The starting design was a 117-residue nanobody, modelled against a bacterial four helix bundle protein at a site formed by a loop and its flanking helices.

Target sequence: MSINSYKDLKVWQRSMELVEEIYKLTAKMPKSETYGLSIQMRRAAISIPSNIAEGYRRQSQGAYHQFLLIANGSAAELETQLELVKRLPHTFHLDTTKANELLLEVLKMLNVLIRKVQGRK

Starting nanobody sequence: QLQLVESGGGLVQAGGSLRLSCTASGSVLVSGWFRQGPGKEREFVASIVTSSGRAYYVDSVKGRFTISRDNAKNTLYLQMNSLKSEDTAVYYCAARALDNTDDTVHWGKGTRVTVSS

Predicted complex (target, then binder):
Amino acid sequence: MSINSYKDLKVWQRSMELVEEIYKLTAKMPKSETYGLSIQMRRAAISIPSNIAEGYRRQSQGAYHQFLLIANGSAAELETQLELVKRLPHTFHLDTTKANELLLEVLKMLNVLIRKVQGRK
Amino acid sequence: QLQLVESGGGLVQAGGSLRLSCTASGSVLVSGWFRQGPGKEREFVASIVTSSGRAYYVDSVKGRFTISRDNAKNTLYLQMNSLKSEDTAVYYCAARALDNTDDTVHWGKGTRVTVSS
């Protein structure tokens, strides 16, 4: 039995790349953010693929939809945190371009998937 | 595209003072100074948020350096007092543009500060 079917989803794959990018970005943050913005961003990023996978495995359209909404909320949280990186004096110099590009792709795919799952009721 | 031009670098004796300037071609959201000493990586020195005037410093310069802005001239300053030989570096101005159109950090070409013992 294959257990990698959610691993075939482009949104899951791209969100995993996003997690890797967030770890690279937050590793460059000052030590003062280790237990602040850095850990918050990592948690938000990890939550995206985690909830996609969990929702996929529930095999209920209502549950799948609910977990996709949680993933979408975590993506919005991360989007806000990336804006903070650009505005805060200790982090504004960090390059957020790749993270923002990946997050935009993930948001677009999540919106499509959420609508598809909702419409299958 | 936001342009940043530094000035004010030079040769100074230890214990002396210098003031660096960075003039921006447009409005900035946040700006700061970074430096790169011989054989070292570029390091953060100080930054300031345009809207609040809140300033931040690396520990090694606290009490000796003061960052400030003249908003009318769109100019960032770094007043460097009690200079030490370890302050010798190329100093770079960095900023993000207020209009946020290109999502990039802009850097100046740098101004050299040499502190002689």

Residues are numbered sequentially along each chain, not by an antibody scheme. Binder Val30, Phe34, Ala94 and Arg96 surrounded Phe92 of the target loop, while binder Ser47, Val49 and Tyr56 lay against target Pro89. On the preceding helix, target Lys86 formed a salt bridge with binder Asp103. All structures and outcomes described here came from predictions of the interface, and none was tested experimentally.

The first candidate, R54L, scored level with the starting design. Binder Arg54 had no stable contact with the target, whereas leucine reached target Pro89, and binder Ser47 gained a contact with target Phe92. This extra packing brought no evident benefit, and arginine was retained.

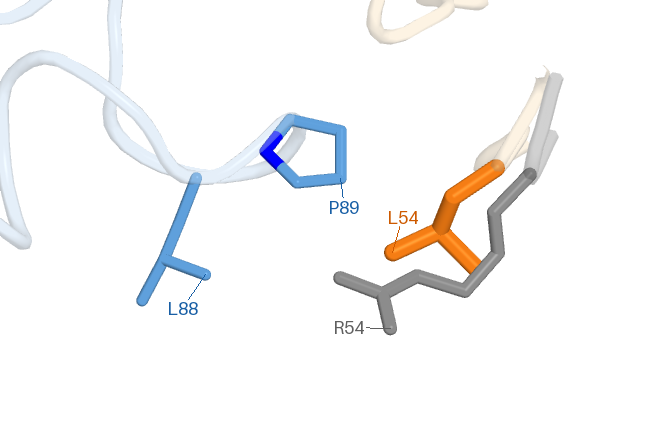
R54L beside target Leu88 and Pro89, with the old side chain in gray, the new one in orange and target residues in blue. The close-ups each come from a single predicted structure, whose polar contacts are dashed; the description keeps to bonds found in a majority of the models.

L29R/A94L was predicted to improve binding and became the current lead. Binder Leu94 extended alanine's contact with target Phe92 to His93, although binder Phe34 lost touch with Phe92. Binder Arg29 rested on target Arg87, as leucine had, but brought two positive charges together. Fuller hydrophobic packing at position 94 seemed the likelier source of the gain, though neither substitution was tested alone.

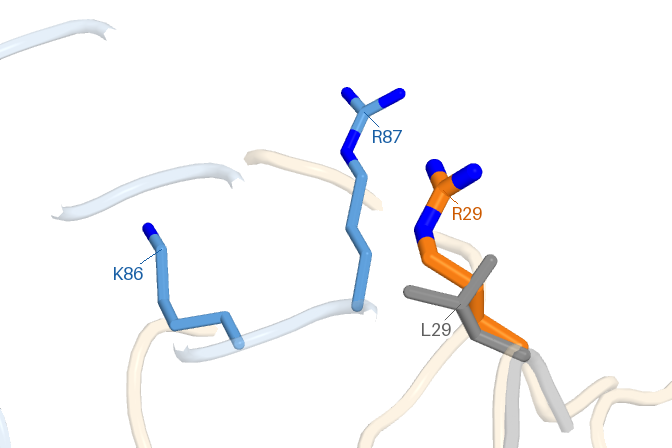
L29R beside target Lys86 and Arg87.

S47F scored far below the current lead. Binder Ser47 had hydrogen-bonded to the backbone of target Pro89 and lain against Pro89 and Phe92. With phenylalanine, the nanobody could not be placed reliably, suggesting that there was no room for a ring so close to the loop.

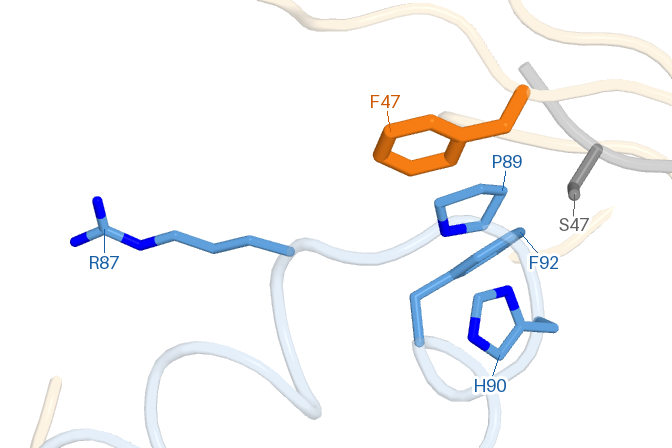
S47F with target Arg87, Pro89, His90 and Phe92.

S31Y/A95M was predicted to impair binding and was set aside. Both binder positions only grazed target Phe92, before and after substitution. The larger side chains thus added no real packing, and the contacts did not explain the decline.

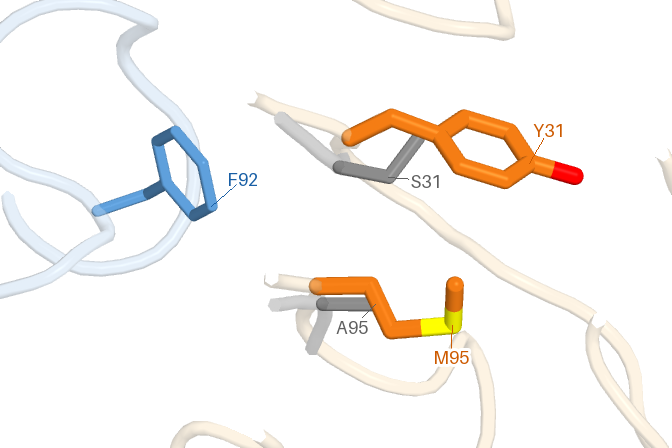
S31Y/A95M near target Phe92.

V30W was predicted to be severely damaging. In the current lead, binder Val30 sat against target Pro89 and Phe92, but the tryptophan variant yielded no dependable complex. The indole was probably too bulky for a space that suited a compact, branched side chain.

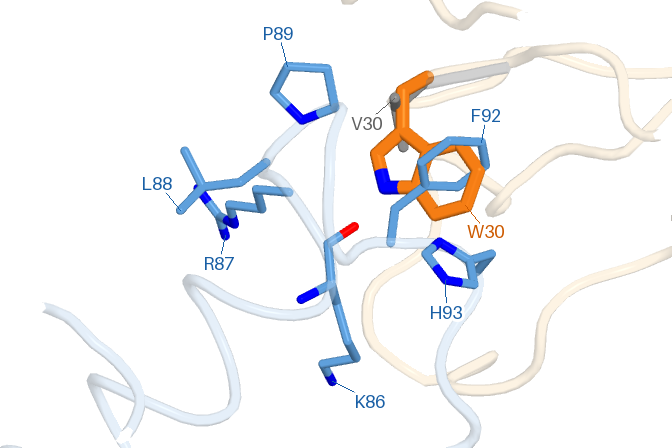
V30W laid onto the current lead's pose, near target Arg87, Pro89 and Phe92.

R96N/N100R scored far below the current lead. Binder Arg96 had lain along target Lys86 and Phe92 and hydrogen-bonded to the target backbone at Phe92 and Leu94, whereas binder Asn100 had only brushed target Arg87. No reliable arrangement emerged for the variant. Asparagine was plausibly too short to reproduce arginine's bonds, although the new positive charge near Arg87 could also have contributed.

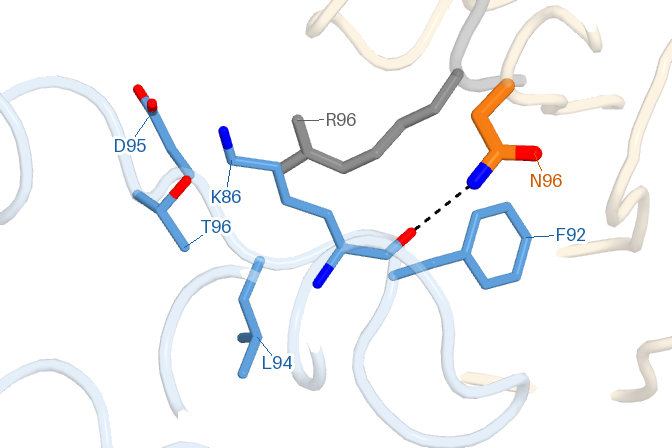
R96N with target Lys86, Phe92, Leu94, Asp95 and Thr96.

L94I was predicted to be tolerated, without displacing the current lead. Isoleucine met target Phe92 and His93 as leucine had, suggesting that these rings accepted an aliphatic side chain of this size with either branching pattern.

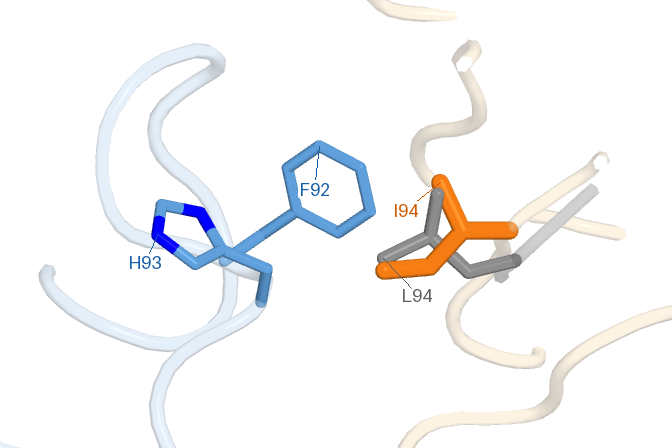
L94I beside target Phe92 and His93.

For V30L/G32V, the predicted impairment of binding was large. Binder Val30 had contacted target Pro89 and Phe92, with binder Gly32 at the fringe of Phe92, and enlarging both left the binding mode unresolved. Crowding around the target ring was a reasonable explanation, but it could not be assigned to either substitution.

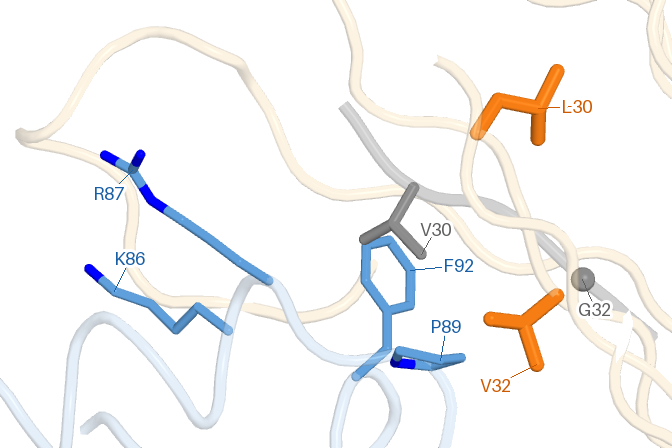
V30L/G32V with target Lys86, Arg87, Pro89 and Phe92.

V30L/L94F also scored far below the current lead. Binder Val30 and Leu94 had both touched target Phe92, and their larger replacements gave no trustworthy placement. Leucine at position 30 had now appeared in two damaging pairs, although here the added ring at position 94 might equally have overfilled the site.

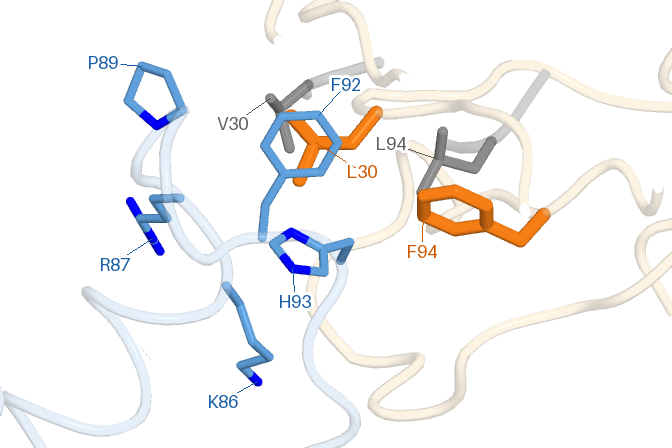
V30L/L94F near target Pro89, Phe92 and His93.

S47D/L94K was predicted to be highly damaging. Binder Ser47 and Leu94 had between them covered target Pro89, Phe92 and His93, whereas the variant had no well-defined position on the target. Burying a charge against these largely nonpolar rings would be costly, a penalty that either substitution might have incurred.

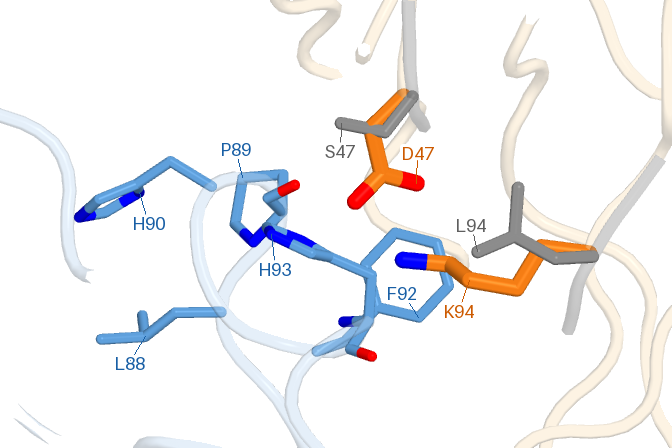
S47D/L94K laid onto the current lead's pose, near target Pro89, His90, Phe92 and His93.

R54W scored above the current lead and replaced it. Where arginine had found no steady partner, binder Trp54 lay against target Leu88 and Pro89. Leucine had earlier reached Pro89 alone without benefit, so the gain probably reflected the broader nonpolar face of the indole.

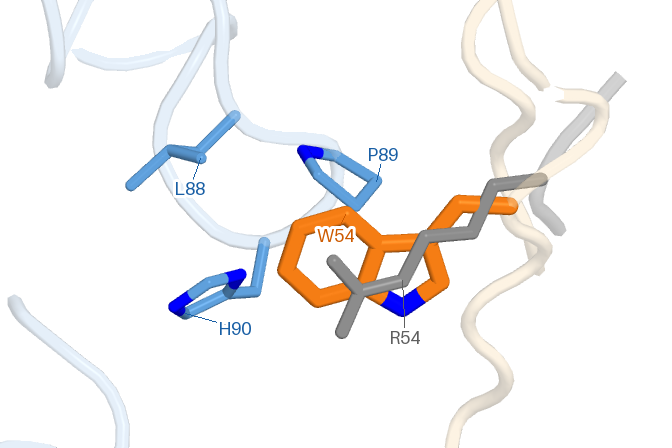
R54W beside target Leu88, Pro89 and His90.

R29Y/G32A was predicted to impair binding greatly. Binder Tyr29 kept the contact with target Arg87 while removing the like-charge pairing, and binder Ala32 pressed against target Phe92, which glycine had scarcely reached. Binder Ser47, however, lost its contact with Phe92. The added methyl group may have disturbed the seating of that ring, but these modest changes did not account for so large a decline, and neither substitution was isolated.

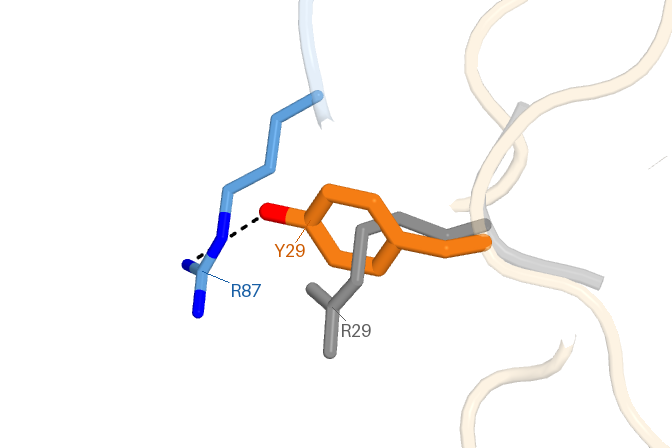
R29Y beside target Arg87.

S47G was predicted to be advantageous and was carried forward. Glycine gave up serine's hydrogen bond to the backbone of target Pro89 and made only glancing contact with Pro89 and Phe92. In exchange, binder Phe44 settled against target Pro89 and His90, and binder Tyr56 formed a hydrogen bond to target Ser32. Removing the side chain apparently let neighbouring residues approach more closely, consistent with the poor result for phenylalanine here.

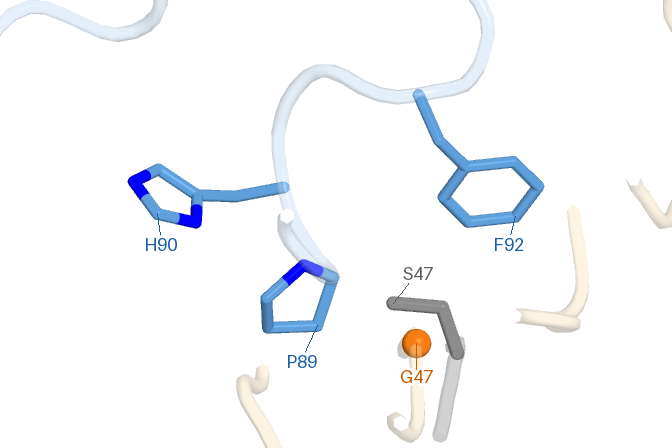
S47G with target Pro89, His90 and Phe92.

D103N scored about the same as the current lead, which kept its aspartate. The salt bridge to target Lys86 became a hydrogen bond from the neutral amide, implying that a polar partner sufficed and that the charge was dispensable.

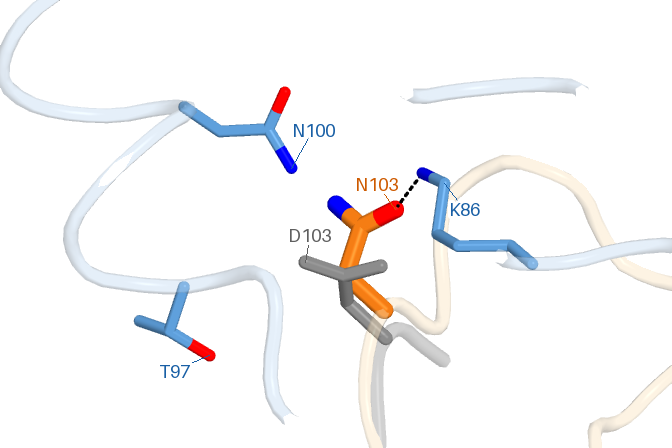
D103N with target Lys86, Thr97 and Asn100.

G47S/W54I scored below the current lead. Serine recovered its backbone hydrogen bond and its packing against the target loop, but the contacts recently gained by binder Phe44 and Tyr56 disappeared. Isoleucine hardly reached target Pro89, whereas tryptophan had by then spanned Leu88, Pro89 and His90. The earlier comparison of serine with glycine indicated a cost for the reversion, to which the loss of the indole probably added.

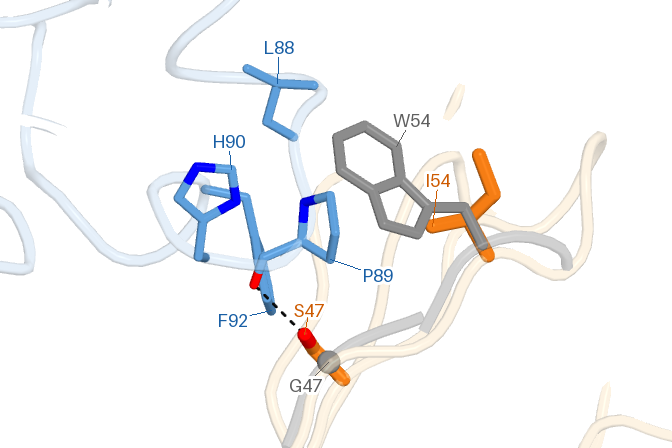
G47S/W54I with target Leu88, Pro89, His90 and Phe92.

W54Q was predicted to impair binding severely. Without the indole across target Leu88, Pro89 and His90, no credible complex was obtained, and a flexible polar amide was presumably a poor replacement for that surface. Earlier designs had held their position with arginine here, so the interface may have depended more on Trp54 once binder Ser47 was gone.

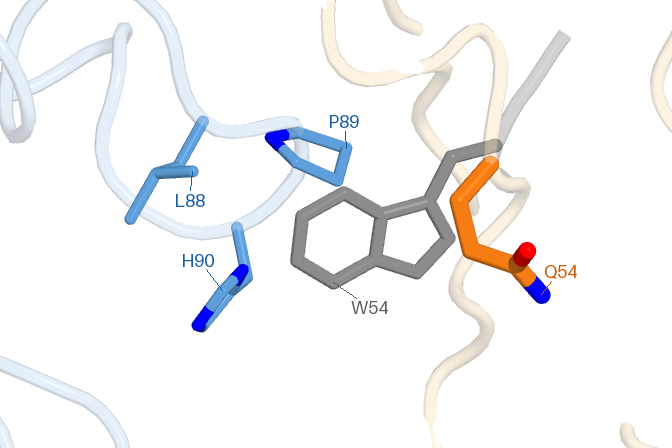
W54Q laid onto the current lead's pose, beside target Leu88, Pro89 and His90.

The best design overall carried L29R/S47G/R54W/A94L. It scored far above the starting nanobody, and its interface was predicted with confidence.

Final nanobody sequence: QLQLVESGGGLVQAGGSLRLSCTASGSVRVSGWFRQGPGKEREFVAGIVTSSGWAYYVDSVKGRFTISRDNAKNTLYLQMNSLKSEDTAVYYCLARALDNTDDTVHWGKGTRVTVSS

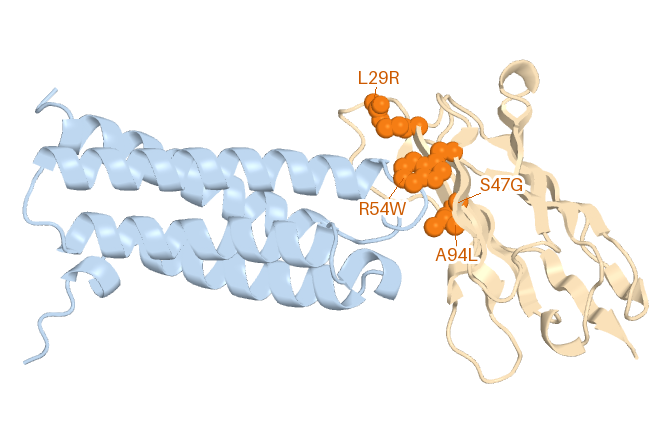
The final complex, with the target in pale blue, the binder in pale orange and the side chains that differ from the start as orange spheres.

Taken together, the predictions favored a close, largely nonpolar fit around the target loop from Leu88 to His93. Target Phe92 was best served by a compact valine at binder position 30 and by leucine or isoleucine at 94, which joined binder Phe34 and Val105 against target His93. Around target Pro89 and His90, the preferred binder surface was aromatic, comprising Trp54, Phe44 and Tyr56, with Val49 alongside and glycine at 47 apparently leaving room for their approach. Polar contacts came from binder Arg96 to the target backbone, from Tyr56 to target Ser32, and from aspartate or asparagine at 103 to target Lys86. Binder Arg29 was accommodated beside target Arg87, although its own value was not established.

The predictions argued against bulky rings at binder positions 30 and 47 and against giving up Trp54. On the less certain evidence of paired substitutions, they also disfavored charges at 47 and 94, phenylalanine at 94, larger side chains at 31, 32 and 95, and the shortening of Arg96.